The starting design was a 65-residue minibinder that laid three helices and their connecting loops against a bacterial dTDP-fucosamine acetyltransferase.

Target sequence: MLVRVAQSTDIEMMFDIRTSVTENHQSREEIAELGITPESIAATLATDCCAWIAELAGQSVGFAIANATEATIFGIFVLPKFEGQGAGRALMQAAETWLWSQGLDEIWLLTGNDPSLRAYGFYQHLDWLLTEVVAEGEYAGEAKFTKRRQPCELAS

Starting binder: MSLKLGENFELSEKQVKILKKAYRKGMSVEQLYFMIGMPYGSPSKLDKETKKEIIKKLRKALKEN

Folding the sequences together gives this model.
């Protein structure tokens, strides 16, 4: 599994992956209605964001996007037929490492508050901690996961 | 029909329907906030108070039937 920083020439492939996932799926038409296009993503990636591509045997199988100012990973997507082969873990590791390199000590992400989603177990297996649940109704709300940089390598 | 989130920030009825669908499928309010802000540059360019106000209004609207 190879992970690399995404470039502007990868944006169309990122859209192909985004619209091919099963969980949290949105069509190109739906995201275009929200103003999310290759052009607007190119502009976003030129700011305080970074994105990564996961490759398996020369094929792009997933991507992730993080924002340093917000200290968050706000997108991770893997093609369904390549799920369970380590792409998600590799993408998360790249995003986490990059966020630490930006001088952050704590990062977070939000997901739907549904423990049956694969995402819940996925983050827990990556040593993210569930730190907040906005409970309202049965499945309404949000779950916040956090992770701290390991400071033992840094002299104090 | 539209959702006014701020003085210069309004979502069409069609956009609101798309966001409600995504919210019910498990996307967080903050993920949806970043999605609707991407076309106007980074959503993190707004000050913290403005972001909190927008997210609060969006959360209320997404929880309505």
């Amino acid at each position: 599994m190879l992970v690399r920083v995404a470039q502007s020439t990868d944006i169309e492939m990122m859209f192909d992956i985004r619209t091919s996932v099963t969980e949290n799926h949105q069509s190109r038409e739906e995201i275009a209605e929200l103003g999310i296009t290759p052009e607007s993503i190119a502009a976003t990636l030129a700011t305080d964001c970074c994105a990564w591509i996961a490759e398996l045997a020369g094929q792009s199988v997933g991507f992730a996007i993080a924002n340093a100012t917000e200290a968050t990973i706000f997108g991770i997507f893997v093609l369904p037929k390549f799920e369970g082969q380590g792409a998600g873990r590799a993408l998360m590791q790249a995003a986490e490492t990059w966020l630490w390199s930006q001088g952050l000590d704590e990062i977070w992400l939000l997901t739907g508050n549904d423990p049956s989603l694969r995402a819940y177990g996925f983050y827990q297996h990556l040593d993210w901690l569930l730190t907040e649940v906005v409970a309202e109704g049965e499945y309404a709300g949000e779950a916040k996961f956090t992770k701290r940089r390991q400071p033992c390598e840094l002299a104090s | 029909m539209s959702l006014k989130l701020g003085e210069n920030f309004e979502l069409s009825e069609k956009q609101v329907k798309i966001l409600k669908k995504a919210y019910r499928k498990g996307m967080s309010v903050e993920q949806l906030y970043f999605m609707i802000g991407m076309p106007y540059g980074s959503p993190s360019k707004l000050d913290k108070e403005t972001k909190k106000e927008i997210i609060k209004k969006l959360r209320k609207a997404l929880k309505e039937n």

All structures and outcomes described here were computed predictions, and none came from an assay.

The binder's first helix rested against target Glu30, Glu33 and Leu34. Its second helix reached a largely hydrophobic surface that included target Ile36, Ile41, Phe74, Trp108 and Leu110. From the third helix, Lys51 and Arg59 formed salt bridges with target Glu70 and Glu142, respectively. Every mutation below was made in the binder.

Round 1 introduced p.Met35Gln, and predicted affinity rose sharply. In the second helix, methionine had leaned against target Ile36. Glutamine kept that contact, added target Leu34 and formed a hydrogen bond with target Gln26. The site probably suited a side chain of methionine's reach with a polar tip. Elsewhere, binder Ser28 gained a hydrogen bond to the backbone of target Leu110. This became the best design so far.

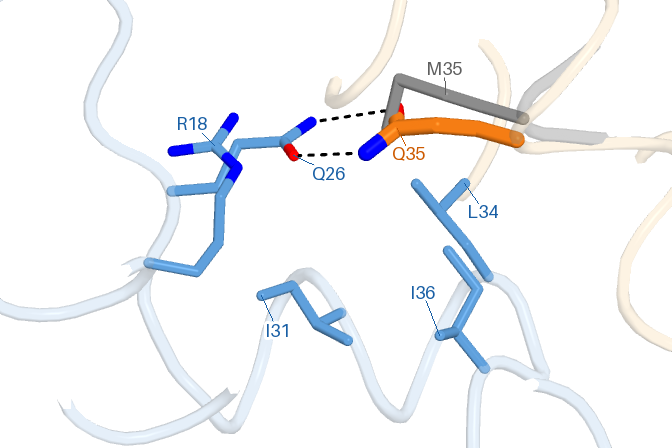
The p.Met35Gln site with target Gln26, Leu34 and Ile36, showing the old side chain in gray, the new in orange and target residues in blue. Only one of the repeated predictions is pictured each time, with dashes for its possible hydrogen bonds; the text goes by what most predictions agree on, which may be fewer bonds.

Round 2 combined p.Lys21Met, p.Gly41Leu and p.Ser44Asn, and underperformed in silico. Neutral methionine in the first helix could not keep the salt bridge to target Glu30. In the binder's second loop, position 41 lost its backbone hydrogen bond to target Thr44, and position 44 its hydrogen bond to target Asp48. Any of these polar losses could have contributed.

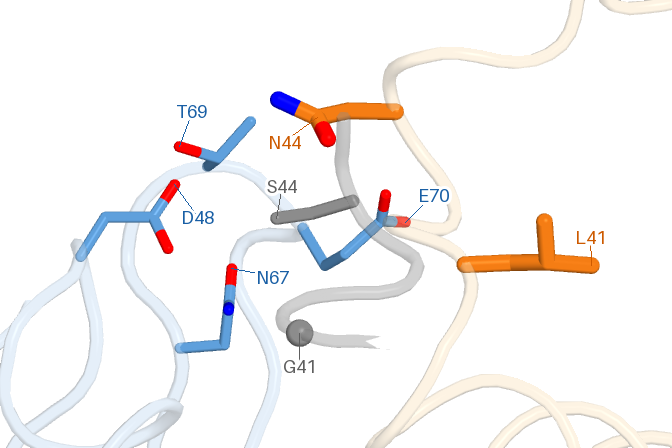
Mutations p.Ser44Asn and p.Gly41Leu, with target Asp48, Thr69 and Glu70.

With p.Ile18Tyr, p.Pro39Ile and p.Arg59Gln, the round 3 variant was far less likely to bind, by the model. It could not be placed reliably, so its contacts were unknown. Previously, binder Ile18 had nestled against target Glu30, Glu33 and Leu34, Pro39 had met target Gly35, and Arg59 had paired with target Glu142. Crowding by tyrosine and loss of charge were both plausible causes.

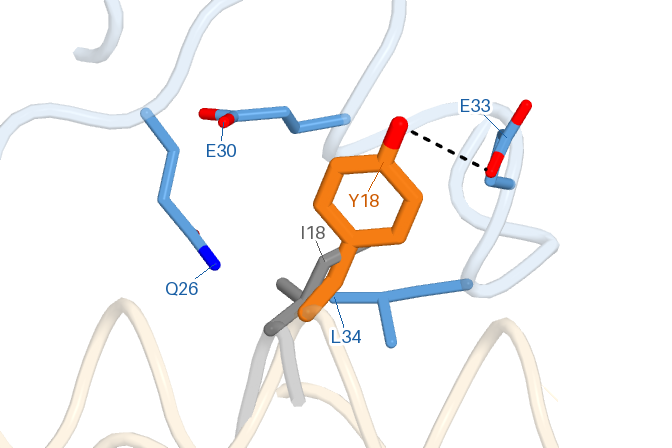
The p.Ile18Tyr site beside target Glu30, Glu33 and Leu34.

In round 4, p.Tyr23Arg, p.Met27Ser and p.Ser28Tyr sent predicted affinity steeply down. Binder Arg23 gained a salt bridge to target Glu142, and Tyr28, in the first loop, hydrogen-bonded to the backbone of target Thr111 and Gly112. However, the serine's bond to target Leu110 disappeared, and the shortened residue 27 scarcely reached target Asn24. The new contacts apparently did not repay the disturbance to this loop.

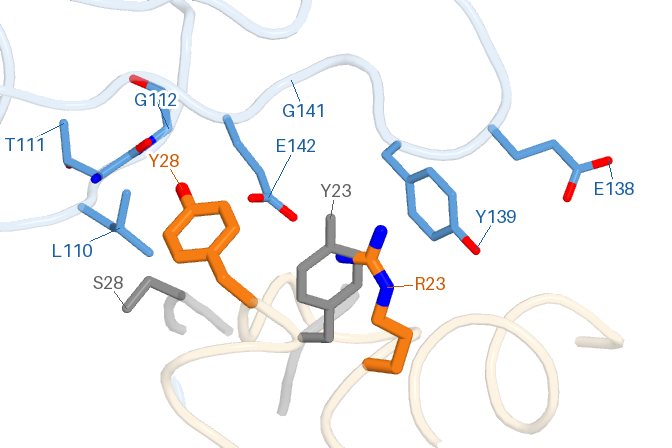
Mutations p.Ser28Tyr and p.Tyr23Arg, with target Leu110, Thr111, Gly112 and Glu142.

Round 5 tried p.Lys63Ala, which left predicted affinity essentially unchanged. This lysine near the end of the third helix had made no lasting contact, and alanine only grazed target Tyr139, consistent with a peripheral position. The mutation was not kept.

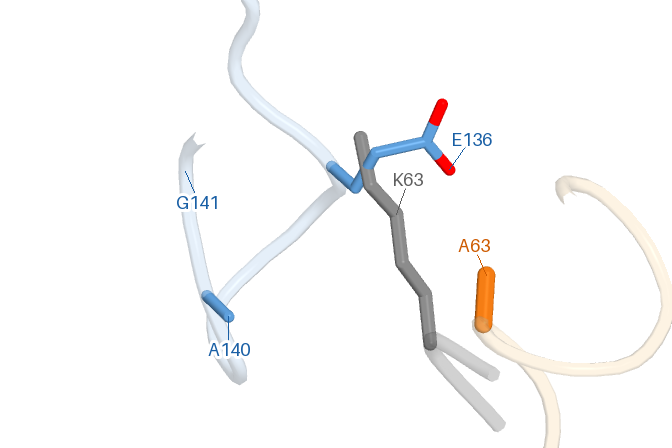
The p.Lys63Ala site with target Glu136, Ala140 and Gly141.

Round 6 paired p.Gln31Ser with p.Gln35Leu, and the result was expected to be a much weaker binder. Both glutamines had made hydrogen bonds from the second helix, Gln31 to the backbone of target Phe74 and Gln35 to target Gln26. No dependable complex emerged, but serine may have been too short for the former bond, and leucine had no polar group for the latter.

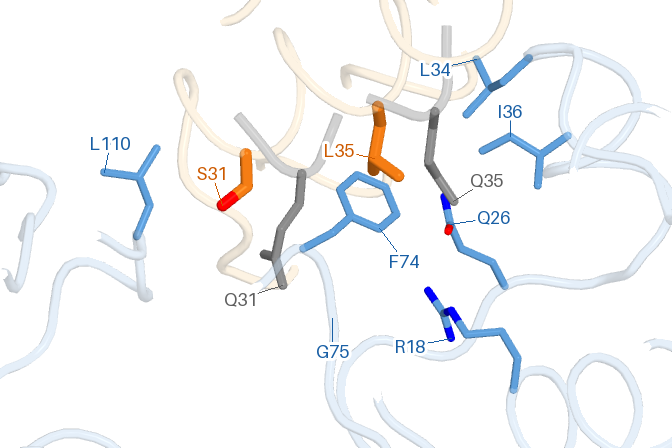
Mutations p.Gln35Leu and p.Gln31Ser, with target Gln26, Ile36 and Phe74.

After p.Tyr23Asn, p.Gln31Val and p.Phe34Ile in round 7, predicted affinity fell. Binder position 23 remained marginal, while Val31 replaced the hydrogen bond to target Phe74 with a nonpolar contact. Binder Ile34 still met target Phe74 but exchanged target Thr44 and Cys49 for Trp108. The bond from binder Ser28 to target Leu110 also vanished, so lost hydrogen bonding was one possible explanation.

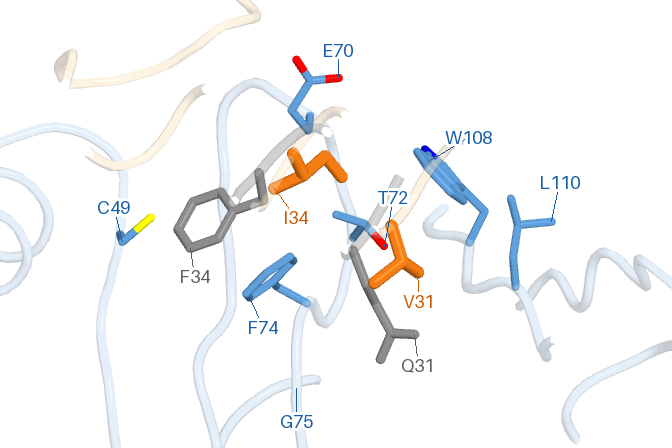
Mutations p.Phe34Ile and p.Gln31Val, with target Cys49, Phe74 and Trp108.

Round 8, comprising p.Glu30Phe and p.Lys52Leu, ran about level with the best design so far in silico. Binder Glu30, in the second helix, had touched target Trp108 and Leu110 and hydrogen-bonded to the latter's backbone. Phenylalanine instead lay against target Glu70, Thr72, Phe74 and Trp108, while binder position 52 stayed clear of the interface. Broader packing may have offset the lost bond. Neither mutation was retained.

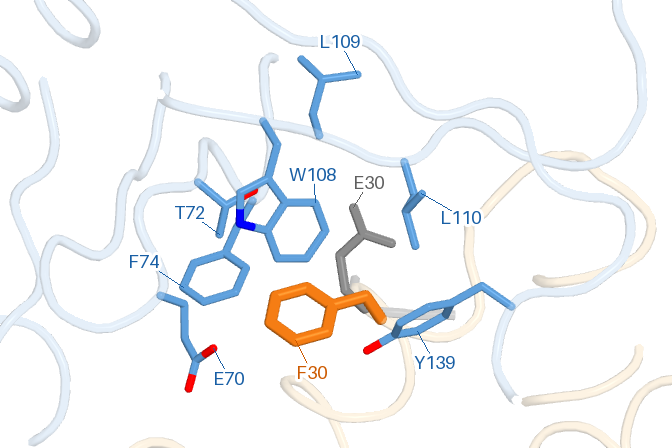
The p.Glu30Phe site among target Thr72, Phe74, Trp108 and Leu110.

The p.Met27Asp and p.Ser44Lys variant of round 9 was less likely to bind, by the model. Aspartate only brushed target Asn24, where methionine had rested. Lysine stayed beside target Thr69 but lost the serine's hydrogen bond to target Asp48. Despite the acidic residues nearby, it formed no salt bridge, suggesting that complementary charge also needed suitable geometry.

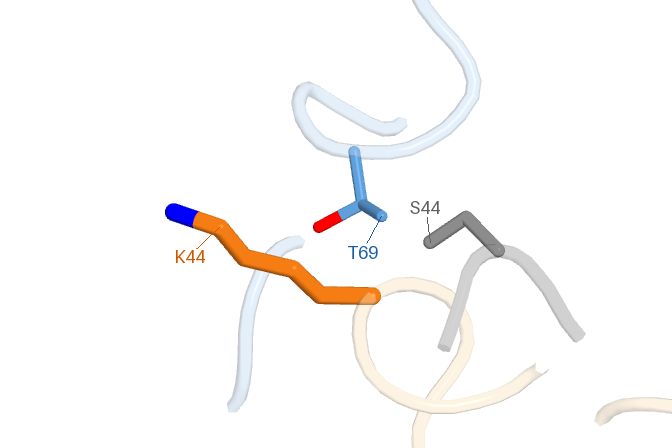
The p.Ser44Lys site with target Thr69, the old binder superimposed on the new pose.

Round 10 brought p.Ser28Leu and p.Gln35Lys, and predicted affinity dropped heavily. No trustworthy arrangement of the complex was found. Leucine lacked the hydroxyl suited to bonding with the backbone of target Leu110, and lysine put a positive charge in the vicinity of target Arg18. Either might have disrupted the fit.

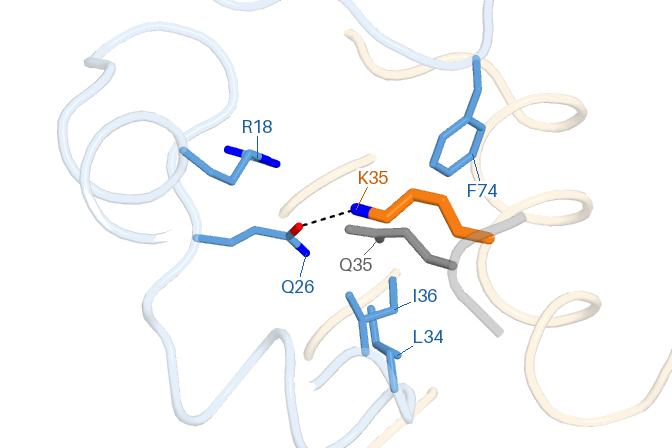
The p.Gln35Lys site with target Arg18, Gln26 and Ile36.

Carrying p.Gln35Ile and p.Lys45Ala, the round 11 design underperformed by a wide margin in silico. Its placement was uncertain. Binder Lys45 had only skimmed target Thr47, so suspicion fell more naturally on the branched, nonpolar isoleucine, which could not hydrogen-bond to target Gln26, although the mutations were not tested separately.

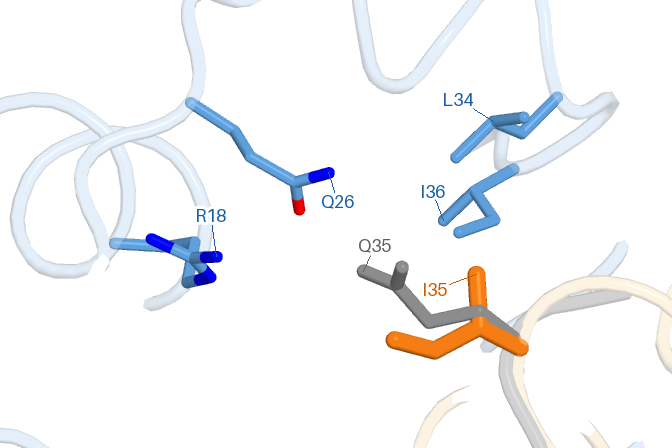
The p.Gln35Ile site with target Gln26, Leu34 and Ile36.

Round 12 made p.Tyr23Phe, p.Gln31Ile and p.Lys63Gly, giving what was expected to be a weaker binder. Binder Phe23 gained contact with target Tyr139, and position 63 remained unengaged. Binder Ile31, however, lost the hydrogen bond to target Phe74, and Ser28 again lost its bond to target Leu110. As in round 7, a branched hydrophobic residue seemed a poor substitute for Gln31.

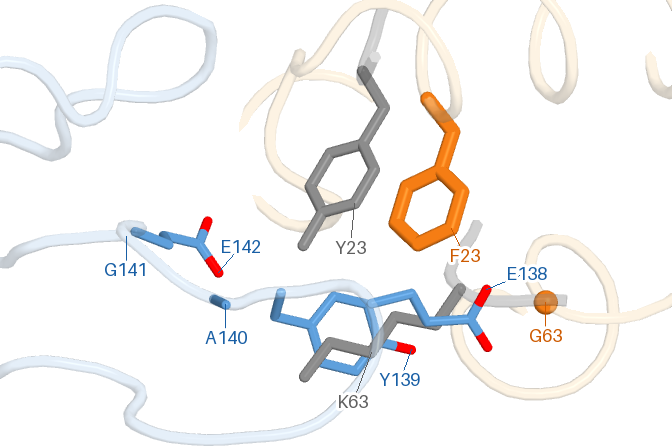
Mutations p.Tyr23Phe and p.Lys63Gly, with target Glu138, Tyr139 and Glu142.

In round 13, p.Ser28Glu and p.Lys52Glu lowered predicted affinity. Binder position 52 had no stable contact before or after. At position 28, glutamate hydrogen-bonded to the backbone of target Gly112 instead of Leu110, but brought its negative charge close to target Glu142. Repulsion was a reasonable explanation.

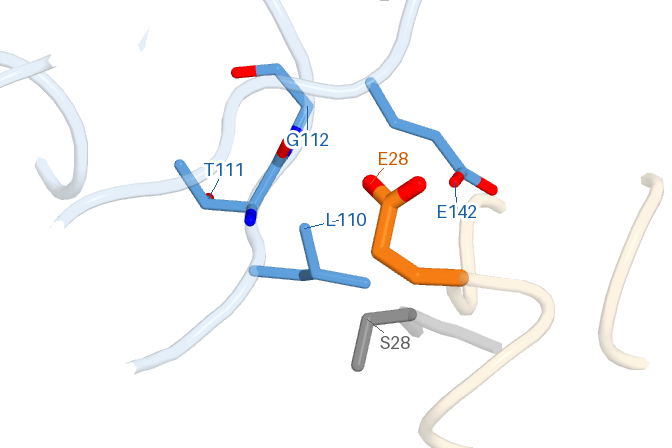
The p.Ser28Glu site with target Leu110, Gly112 and Glu142.

Round 14 joined p.Gln15Val, p.Gln35Met and p.Met38Leu, and the model rated binding far less likely. The variant had no well-defined position on the target. Its new side chains could not reproduce the hydrogen bonds from binder Gln15 to the backbone of target Glu33 or from Gln35 to target Gln26. Leucine might also have fitted target Ile36 and Ile41 less well than flexible Met38 had.

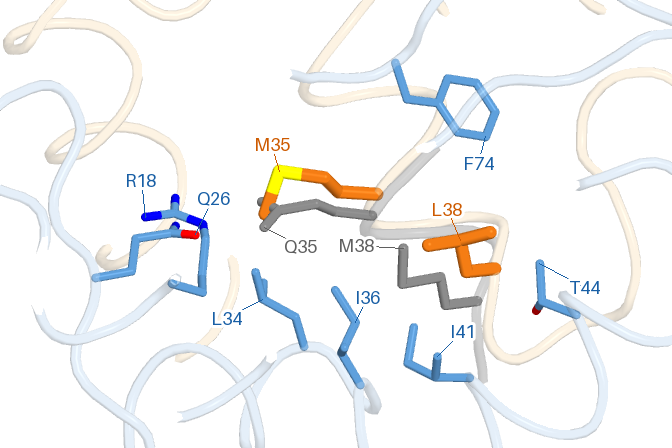
Mutations p.Met38Leu and p.Gln35Met, with target Gln26, Ile36 and Ile41.

With p.Lys21Tyr, p.Ile55Val and p.Arg59Val in round 15, predicted affinity fell sharply. The complex was too uncertain to show new contacts. Binder Ile55 had made no persistent contact, whereas Lys21 and Arg59 had formed salt bridges with target Glu30 and Glu142. Removing both charges may have loosened the first and third helices' hold together.

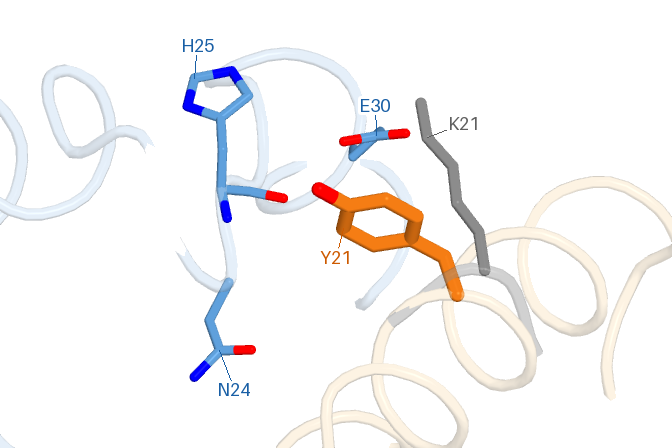
The p.Lys21Tyr site with target Asn24, His25 and Glu30, the variant superimposed on the earlier design's pose.

Round 16 combined p.Glu30Phe, p.Pro39Ala and p.Lys51Arg, and outperformed the best design so far, still that of round 1, in silico. Binder Phe30 gave up the glutamate's hydrogen bond to target Leu110 but lay among target Thr72, Phe74, Trp108, Leu110 and Tyr139, its backbone bonding to target Glu142. Binder Ala39 reached target Ile36 as well as Gly35, and Arg51 added packing to the salt bridge with target Glu70. The aromatic surroundings plausibly suited phenylalanine, but it had brought no net gain in round 8, so any benefit may have depended on its companions. All three mutations were carried forward.

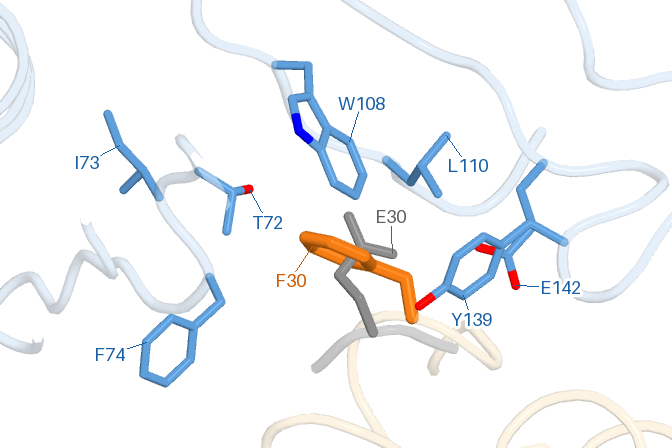
The p.Glu30Phe site among target Phe74, Trp108, Leu110 and Tyr139.

Round 17 tested p.Phe34Ile alone, and predicted affinity held about steady. The ring had spanned target Asn67, Glu70, Thr72 and Phe74, whereas isoleucine retained only Phe74. A smaller hydrophobic group apparently sufficed, perhaps helped by a new contact between binder Pro43 and target Phe74. Phenylalanine stayed in the design.

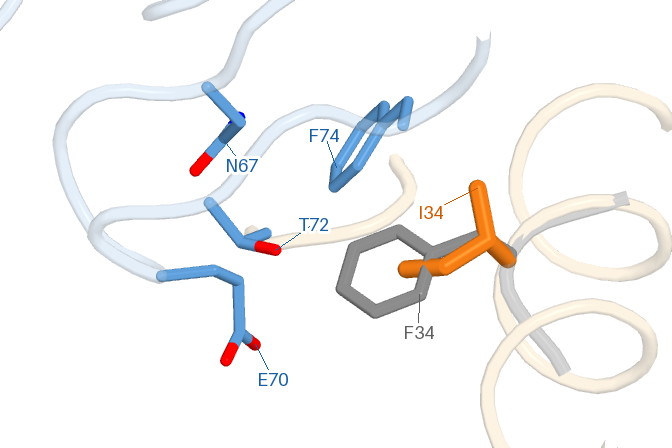
The p.Phe34Ile site with target Asn67, Glu70, Thr72 and Phe74.

Round 18 introduced p.Ser42Gly and p.Arg51Lys, and the result was expected to be a stronger binder than the best design so far. In the second loop, serine had only glanced off target Thr44 and Thr47, whereas glycine made a backbone hydrogen bond to Thr44, possibly through its greater conformational freedom. The restored lysine kept the salt bridge to target Glu70. The two effects could not be separated, and both mutations were kept.

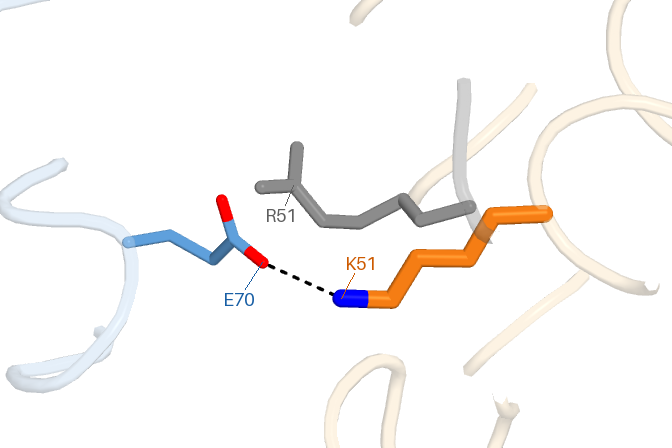
The p.Arg51Lys site with target Glu70.

The round 18 design was the best overall. It carried p.Glu30Phe, p.Met35Gln, p.Pro39Ala and p.Ser42Gly, had a confidently modelled interface, and far outperformed the starting design in silico.

Final binder: MSLKLGENFELSEKQVKILKKAYRKGMSVFQLYFQIGMAYGGPSKLDKETKKEIIKKLRKALKEN

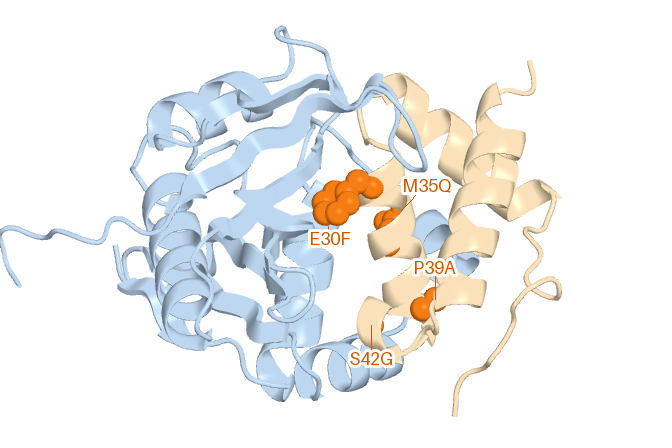
The whole final complex, with the target in pale blue, the binder in pale orange and side chains that differ from the start as orange spheres.

Against this target, the predictions favored hydrophobic packing from the binder's second helix, bordered by well-placed polar groups. The clearest preference was glutamine at binder position 35, facing target Gln26. It gave a large gain alone, and every variant that replaced it fared far worse. Binder Phe30 and Met38 covered the surface around target Trp108 and Phe74, while position 34 accepted phenylalanine or isoleucine.

The remaining preferences rested on combined mutations and were less certain. In the binder, they pointed to methionine at 27, small hydrogen-bonding serines at 28 and 44, glutamine at 31, and compact residues at 39 and 42. Binder Gln15 and Ile18 held the first helix against target Glu33 and Leu34. Basic side chains suited the acidic rim, where binder Lys21 and Lys51 paired with target Glu30 and Glu70, and Arg59 ended up bonded to the backbone of target Glu138. The predictions disfavored nonpolar or positive side chains at binder position 35, bulky or acidic ones at 28, branched hydrophobic ones at 31, and removal of the positive charges at 21 and 59.